The target is a 4-fold beta flower protein from Gammaproteobacteria.

Target sequence: MTPIFDKDSLLSGWFDGQNLFDLNMGWSGFITGGNVFEPGAVSWLGQVRGDVFLDRDGKPVAWMNKAKPAGTLKPLRPLKPLKPLRPLRPLRPLKPLKPLKPLVKLAPTGGWSRLSYQDWVSGR

Starting antibody Fv, numbered sequentially along each chain: VH: QVQLQESGPGLVKPSQTLSLSCTVSGGSINSVPILWSWIRQYPGKGLEWIGYILLGGKTRYNPSLKSRITISQHTSENQFSLKLNSVTVADTAVYYCARLRIGISQHMYFDIWGQGTMVTVSS VL: QSVLTQPPSASGSPGQSVTISCTGTSSNIGDDGYVSWYQHHPGKAPKLIISENSKRPSGVPDRFSGSKSGNTASLTVSGLQAEDEAEYYCSSRDSKGNVVFGGGTKLTVL

This is the structural model for those sequences.
Amino acid sequence: MTPIFDKDSLLSGWFDGQNLFDLNMGWSGFITGGNVFEPGAVSWLGQVRGDVFLDRDGKPVAWMNKAKPAGTLKPLRPLKPLKPLRPLRPLRPLKPLKPLKPLVKLAPTGGWSRLSYQDWVSGR
Amino acid sequence: QVQLQESGPGLVKPSQTLSLSCTVSGGSINSVPILWSWIRQYPGKGLEWIGYILLGGKTRYNPSLKSRITISQHTSENQFSLKLNSVTVADTAVYYCARLRIGISQHMYFDIWGQGTMVTVSS
Amino acid sequence: QSVLTQPPSASGSPGQSVTISCTGTSSNIGDDGYVSWYQHHPGKAPKLIISENSKRPSGVPDRFSGSKSGNTASLTVSGLQAEDEAEYYCSSRDSKGNVVFGGGTKLTVL
């Protein structure tokens, strides 16, 4: 599991290579074709670019690894995913050990999303 | 191979709470991309979706019933449950649990169903 | 009151084809919506026969086919056989993520 950090470098969730989880290992999103979807309504939440998650306006909302968050121009509603969704079926996602808080201060060009990670995965 | 089996009382009195469990065998309730679901069928009529729950406890309920529904996960028993409060004769139905998947192209479909359990609401 | 409208009955003779319609709205079937179809023999669990508008799961005969045009999905059963006599339900989701069903069609093989 890869830790997901917010704009304040606070741990917000986990990523398994396809699925997003919250801090309690609740299923919060999945990725198809570089796009993030909420699992219940399958609502589009934005794009993922490299190790950076973008909101619907193309603004960074969360990041992984030592990525340098950067936004894009506001995307049009996405085309259907090019790759089929083929999630691995973990019997149970194991809650990872809490990582050290990154000490970096990040200031993406065009600013951060105004959404928290939790509000973003809720489709707000 | 994953299998689902409903369990619970077949007779419930009006104004009481209907409680059902669904046992998952051959797989884990803690799975993605799965929405664990309840559906019912009125005698001689069609199917009505009740609600679903996904890993982590997030739920979505049929708006016509949502004030009376509680769906819960019971991870240690590999089960999920339905409670329907304040039942009337109109809640008499066959109740199914089912596995709702998010498939290729992100559509939802029920790929595995339980056998169903008849619940009668009667004095 | 079903959100998706199906004819209450359909019939055909062995070897013929029957098409069952499922009509919804732009908020469930029309735009980016997908339809699944279920076969239900009385006393048994419902069975998925079509997913993603037109895909057959493994083990479903190729005489079952599905299509969608606008707000209407269609299930076609060709080469009718006696075991095809059952209830058929379409299902989709609305734009809020609620699951919706058609009212069901009782298919009779004459």
């Amino acid at each position: 599991m890869t830790p997901i950090f917010d704009k304040d470098s606070l741990l917000s969730g986990w990523f398994d290579g396809q699925n997003l989880f919250d801090l309690n290992m609740g299923w919060s999103g999945f990725i198809t074709g570089g796009n993030v979807f909420e699992p219940g309504a399958v609502s589009w939440l934005g794009q993922v670019r490299g190790d950076v998650f973008l909101d619907r306006d193309g603004k960074p909302v969360a990041w992984m690894n030592k990525a340098k968050p950067a936004g894009t121009l506001k995307p049009l509603r996405p085309l259907k995913p090019l790759k089929p969704l083929r999630p691995l079926r973990p019997l149970r996602p194991l809650k990872p050990l809490k990582p050290l808080k990154p000490l970096v201060k990040l200031a993406p060009t065009g600013g951060w999303s105004r959404l928290s990670y939790q509000d973003w995965v809720s489709g707000r | 191979q994953v299998q689902l089996q409903e369990s619970g009382p077949g007779l419930v009195k009006p104004s009481q709470t209907l409680s059902l469990s669904c046992t998952v065998s051959g797989g884990s309730i803690n799975s993605v991309p799965i929405l664990w679901s309840w559906i019912r069928q009125y005698p001689g009529k069609g199917l009505e979706w009740i609600g679903y729950i996904l890993l982590g406890g997030k739920t979505r309920y049929n708006p016509s019933l949502k004030s009376r529904i509680t769906i819960s996960q019971h991870t240690s028993e590999n089960q999920f449950s339905l409670k329907l409060n304040s039942v009337t004769v109109a809640d008499t139905a066959v109740y199914y649990c089912a596995r709702l998947r998010i498939g290729i192209s992100q559509h939802m479909y029920f790929d595995i169903w339980g056998q169903g359990t008849m619940v009668t609401v009667s004095s | 009151q079903s959100v998706l409208t199906q004819p209450p009955s359909a019939s055909g003779s062995p070897g013929q084809s029957v098409t069952i319609s499922c009509t919804g709205t732009s908020s469930n079937i029309g735009d980016d919506g997908y339809v699944s179809w279920y076969q239900h023999h009385p006393g048994k669990a419902p069975k998925l026969i079509i997913s993603e508008n037109s895909k057959r799961p493994s083990g479903v005969p190729d005489r079952f086919s599905g299509s969608k045009s606008g707000n209407t999905a269609s299930l076609t059963v060709s080469g009718l056989q006696a075991e095809d006599e059952a209830e058929y339900y379409c299902s989709s989701r609305d734009s809020k993520g609620n699951v919706v069903f058609g009212g069901g069609t009782k298919l009779t093989v004459l």

All structures and changes in binding described here are computed, not measured.

## Design 1: heavy Val32→Asp

Heavy Val32, in CDR-H1, rests against the target's Phe21 and Trp27. Mutation to aspartate is predicted to be severely damaging. No reliable pose emerges, probably because a carboxylate is costly to bury against aromatic rings.

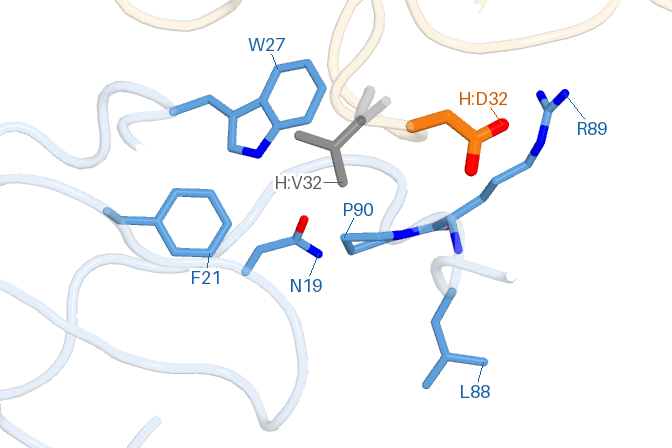
Heavy Val32→Asp overlaid on the earlier pose near target Phe21 and Trp27, with the old side chain gray, the new one orange and target residues blue. Each close-up shows one of several predicted models, with close polar atoms joined by dashes; only those that persist from model to model count as bonds in the text.

## Design 2: heavy Ile102→Arg

In CDR-H3, heavy Ile102 contacts the target's Trp27, Phe30 and Pro39. With arginine here, the antibody is predicted to bind far worse. Its placement becomes uncertain, suggesting that this nonpolar patch cannot accommodate a long, charged side chain.

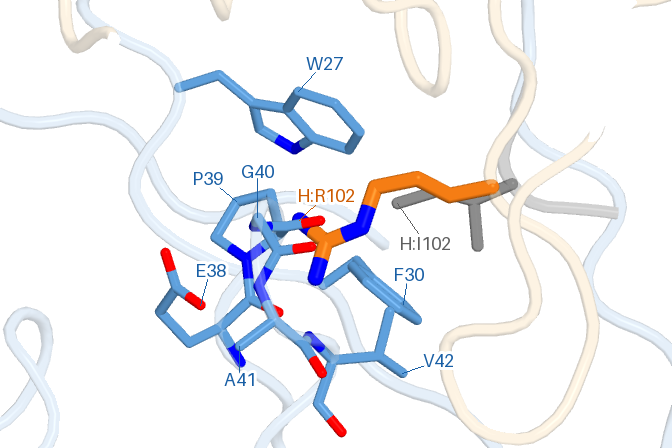
Heavy Ile102→Arg overlaid on the earlier pose, with target Trp27, Phe30 and Pro39.

## Design 3: heavy Tyr52→Lys

Heavy Tyr52, in CDR-H2, lies against target Gly40 and hydrogen-bonds to its backbone. Lysine is predicted to be highly damaging, leaving no dependable pose. A flexible chain presumably cannot replace a flat ring that both covers the glycine and positions a hydroxyl.

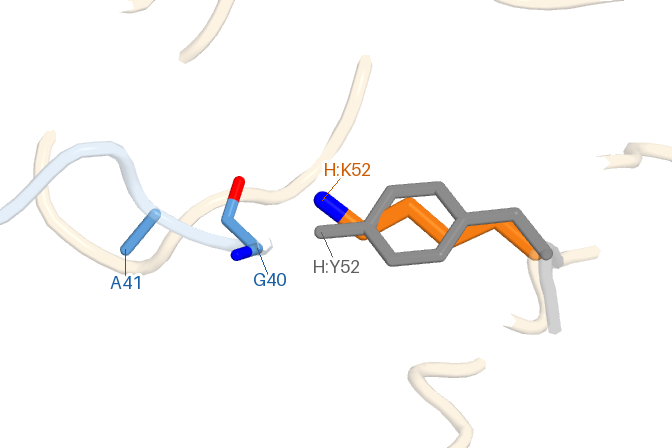
Heavy Tyr52→Lys overlaid on the earlier pose, beside target Gly40 and Ala41.

## Design 4: heavy Gln106→Glu

Heavy Gln106, in CDR-H3, touches the target's Phe37 and Val42. The glutamate design is predicted to bind much worse and has no well-defined pose. Since shape hardly changes, the likely cause is negative charge placed against hydrophobic residues and near target Glu38.

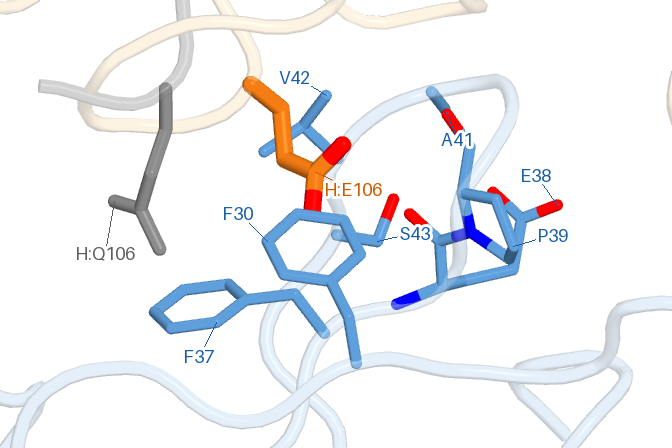
Heavy Gln106→Glu overlaid on the earlier pose, with target Phe37, Glu38 and Val42.

## Design 5: heavy Pro33→Ile

Heavy Pro33, in CDR-H1, sits against target Trp27. Substituting isoleucine is predicted to be very damaging. No trustworthy pose remains to explain why, though a β-branched side chain may fit this loop poorly.

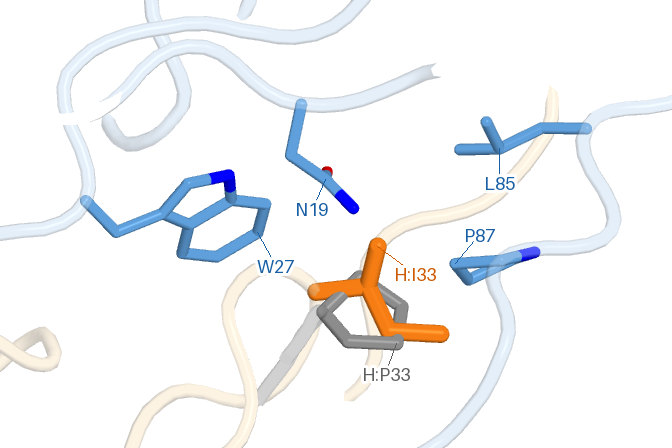
Heavy Pro33→Ile overlaid on the earlier pose, near target Asn19 and Trp27.

## Design 6: light Asp32→Met

Light Asp32, in CDR-L1, only grazes target Lys80. With methionine, the design is predicted to bind far worse, and its pose is unresolved. So faint a contact hardly explains this, although the aspartate may offer longer-range attraction to the basic target loop. The starting design remains the current lead.

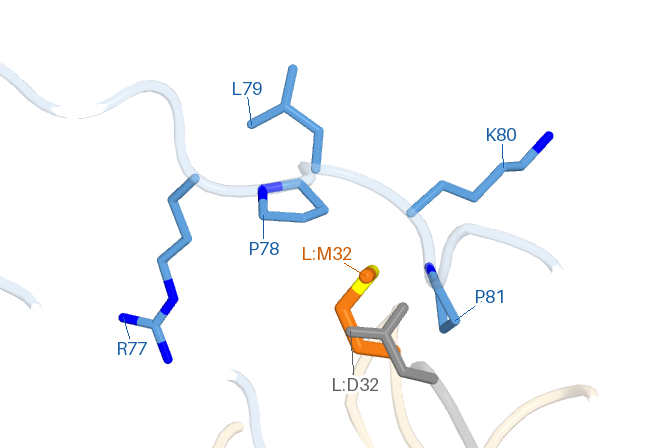
Light Asp32→Met beside target Arg77, Lys80 and Pro81.

## Design 7: heavy Gln106→Leu

This mutation returns to the glutamine lying against target Phe37 and Val42. Leucine is predicted to be advantageous, and the design becomes the current lead. It keeps both contacts and adds the target's Phe30 and Thr32. The order of leucine, then glutamine, then glutamate suggests that this site rewards hydrophobic surface and penalizes polarity.

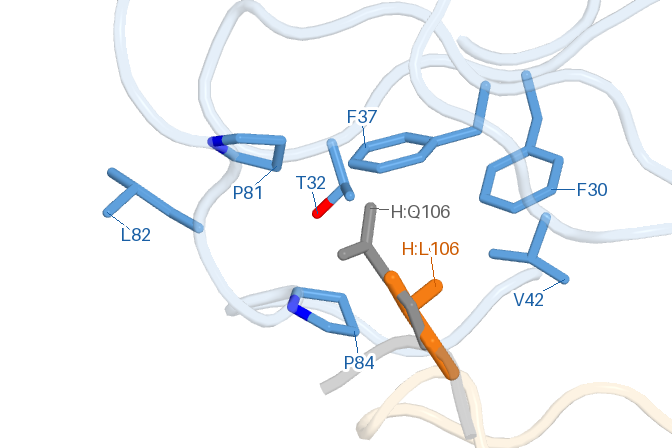
Heavy Gln106→Leu among target Phe30, Thr32, Phe37 and Val42.

## Design 8: heavy Met108→Arg

Heavy Met108, in CDR-H3, makes only glancing contact with target Pro39, Gly40 and Val42. The arginine design is predicted to bind better, so the mutation joins heavy Leu106 in the current lead. Arginine lies against Val42 and hydrogen-bonds to the Gly40 backbone, while heavy Leu55 gains packing against target Trp27. The benefit plausibly comes from a side chain that offers both an aliphatic stem and a hydrogen-bond donor.

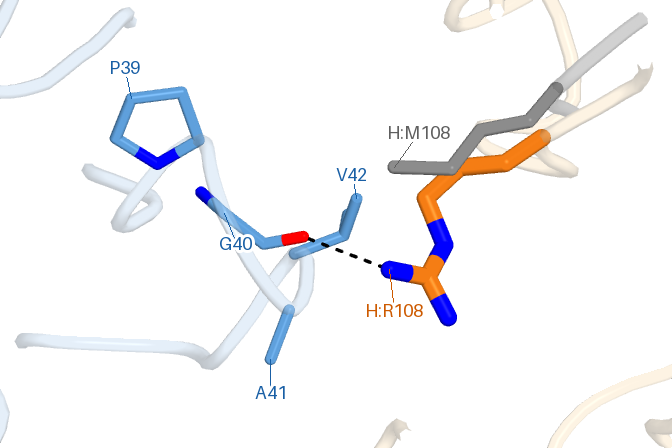
Heavy Met108→Arg with target Pro39, Gly40 and Val42.

## Design 9: heavy Pro33→Phe

In the current lead, heavy Pro33 touches target Trp27 and Leu88. Phenylalanine is predicted to be tolerated, with no clear gain, and is not carried forward. Its ring meets the target's Gln18, Trp27 and Phe30, but heavy Ile102 loses contact with target Phe30 and Pro39. These changes may cancel. Isoleucine's poor showing in the starting design therefore seems to reflect something other than size alone.

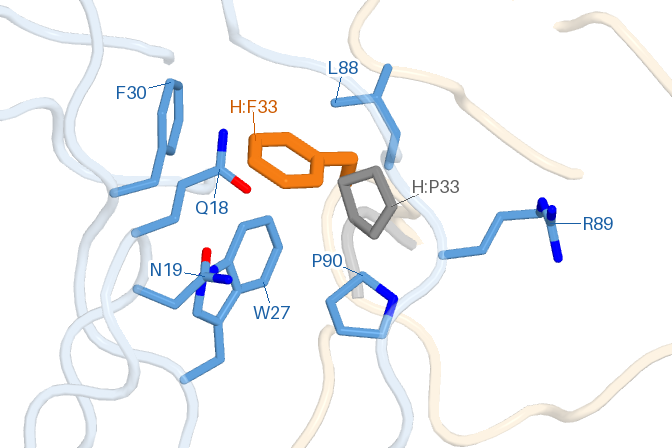
Heavy Pro33→Phe near target Gln18, Trp27, Phe30 and Leu88.

## Design 10: heavy Ile104→Glu

Heavy Ile104, in CDR-H3, leans on target Pro84. With glutamate, the design is predicted to bind about equally well, and the current lead keeps isoleucine. The new side chain merely brushes the target's Leu82, Lys83 and Pro84. This position is probably exposed enough for a charge to stay hydrated.

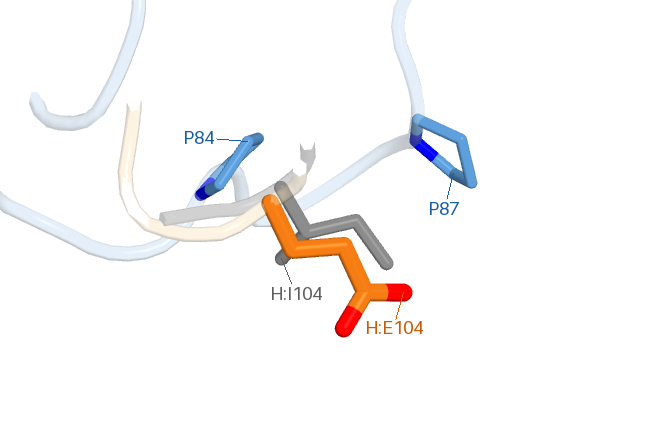
Heavy Ile104→Glu beside target Pro84 and Pro87.

## Design 11: heavy Ile102→Asn

Heavy Ile102 now contacts target Phe30, Pro39 and Val42. Asparagine is predicted to be severely damaging, and no credible pose is found. Because a small neutral amide fares as poorly as arginine, polarity itself appears to be the problem.

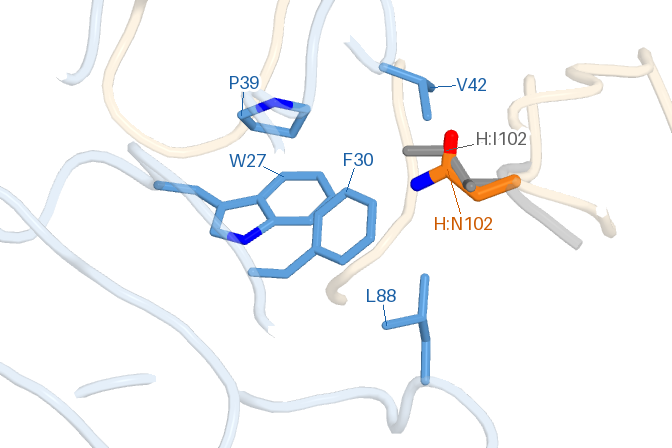
Heavy Ile102→Asn overlaid on the earlier pose, with target Phe30, Pro39 and Val42.

## Design 12: heavy Ile102→Leu

The same isoleucine, set against target Phe30, Pro39 and Val42, is exchanged for its isomer. This design is predicted to bind better and becomes the current lead. Leucine retains all three contacts and also reaches target Trp27. The pose shifts, bringing heavy Val32 against target Asn19 and Phe21, and heavy Pro33 against target Phe30. Meanwhile, heavy Leu55 loses its packing against Trp27, and heavy Arg108 its hydrogen bond to Gly40. Moving the branch point outward probably improves the hydrophobic fit enough to outweigh these losses.

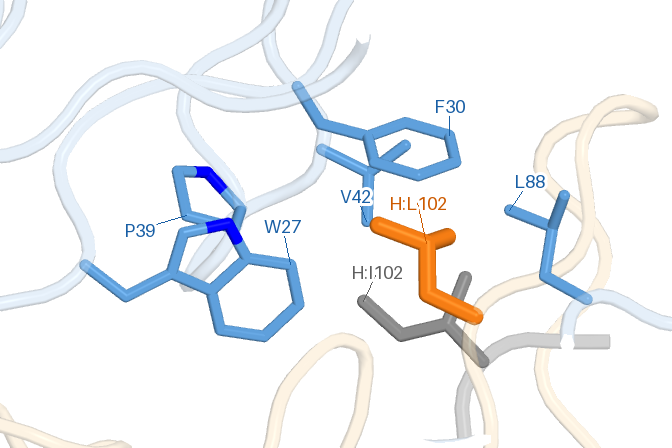
Heavy Ile102→Leu among target Trp27, Phe30, Pro39 and Val42.

## Design 13: heavy Gly56→Ser

Heavy Gly56, in CDR-H2, only just reaches target Gly26. Serine is predicted to be highly damaging, and the complex has no convincing pose. The contact says little about why, but the loop may need glycine's backbone freedom or lack room for a side chain.

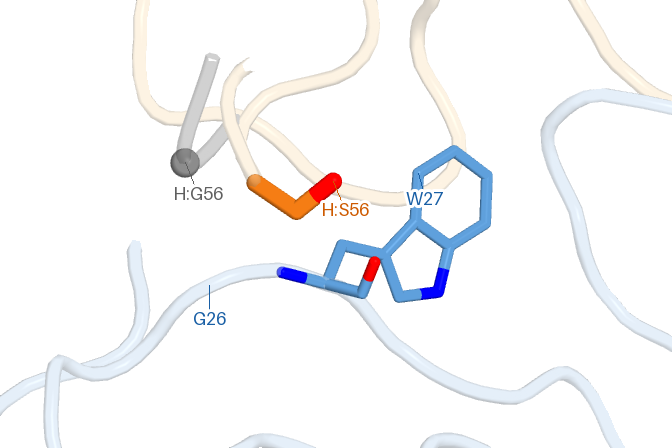
Heavy Gly56→Ser overlaid on the earlier pose, beside target Gly26 and Trp27.

## Design 14: heavy Ser28→Lys

Heavy Ser28, in CDR-H1, lightly touches target Arg92. The lysine design is predicted to bind much worse, so the current lead stands. Lysine finds no lasting partner. Heavy Arg108 regains its hydrogen bond to target Gly40, but heavy Pro33, Lys58 and Arg60 lose packing against target Phe30, Glu38 and Ala41, respectively. Repulsion from target Arg89 and Arg92 may unsettle the interface.

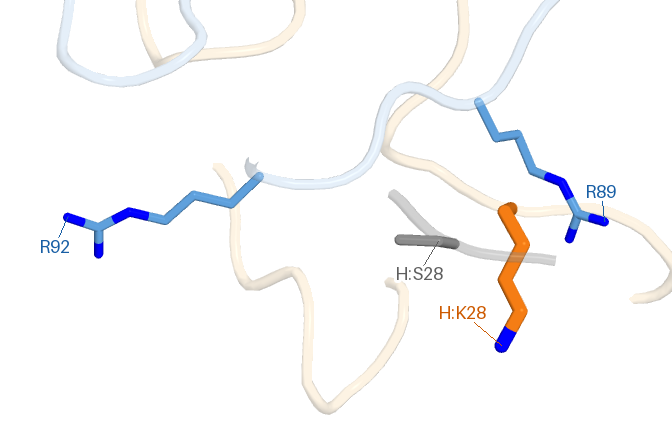
Heavy Ser28→Lys near target Arg89 and Arg92.

## What the target favors

The best overall is design 12, which combines heavy Gln106→Leu, Met108→Arg and Ile102→Leu. It is predicted to bind far better than the starting antibody, with a confidently modelled interface.

Final sequence: VH: QVQLQESGPGLVKPSQTLSLSCTVSGGSINSVPILWSWIRQYPGKGLEWIGYILLGGKTRYNPSLKSRITISQHTSENQFSLKLNSVTVADTAVYYCARLRLGISLHRYFDIWGQGTMVTVSS VL: QSVLTQPPSASGSPGQSVTISCTGTSSNIGDDGYVSWYQHHPGKAPKLIISENSKRPSGVPDRFSGSKSGNTASLTVSGLQAEDEAEYYCSSRDSKGNVVFGGGTKLTVL

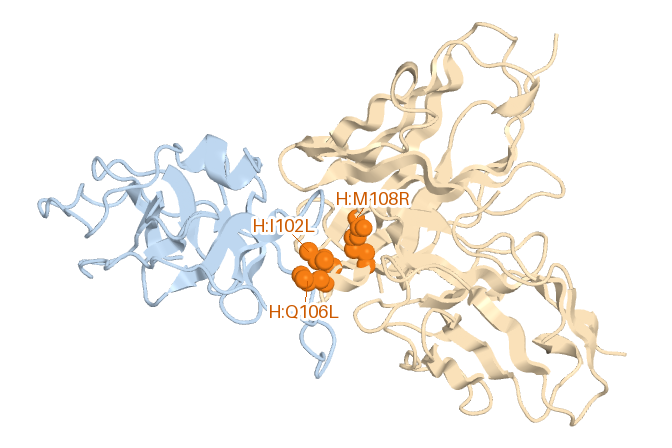
The final complex, with the target pale blue, the binder pale orange and the mutated side chains as orange spheres.

The predictions favor nonpolar coverage of the target's Phe21, Trp27, Phe30, Phe37, Pro39 and Val42. Leucine is the best residue tried at both heavy 102 and 106, while heavy Val32 and Pro33 cover the region around Trp27. Arginine suits heavy 108, where it lies against Val42 even without its hydrogen bond.

Polar anchors complete the modelled interface. Heavy Tyr52 hydrogen-bonds to the backbone of target Gly40. The unmutated heavy Leu55 and Lys58 supply a backbone hydrogen bond to target Trp27 and a salt bridge to target Glu38, respectively.

The predictions disfavor acidic residues at heavy 32 and 106, polar residues at heavy 102, isoleucine at heavy 33, and lysine at heavy 28 or 52. They also favor keeping heavy Gly56 and light Asp32, despite their sparse contacts. There is some latitude at heavy 33, which accepts phenylalanine, and at heavy 104, which accepts glutamate.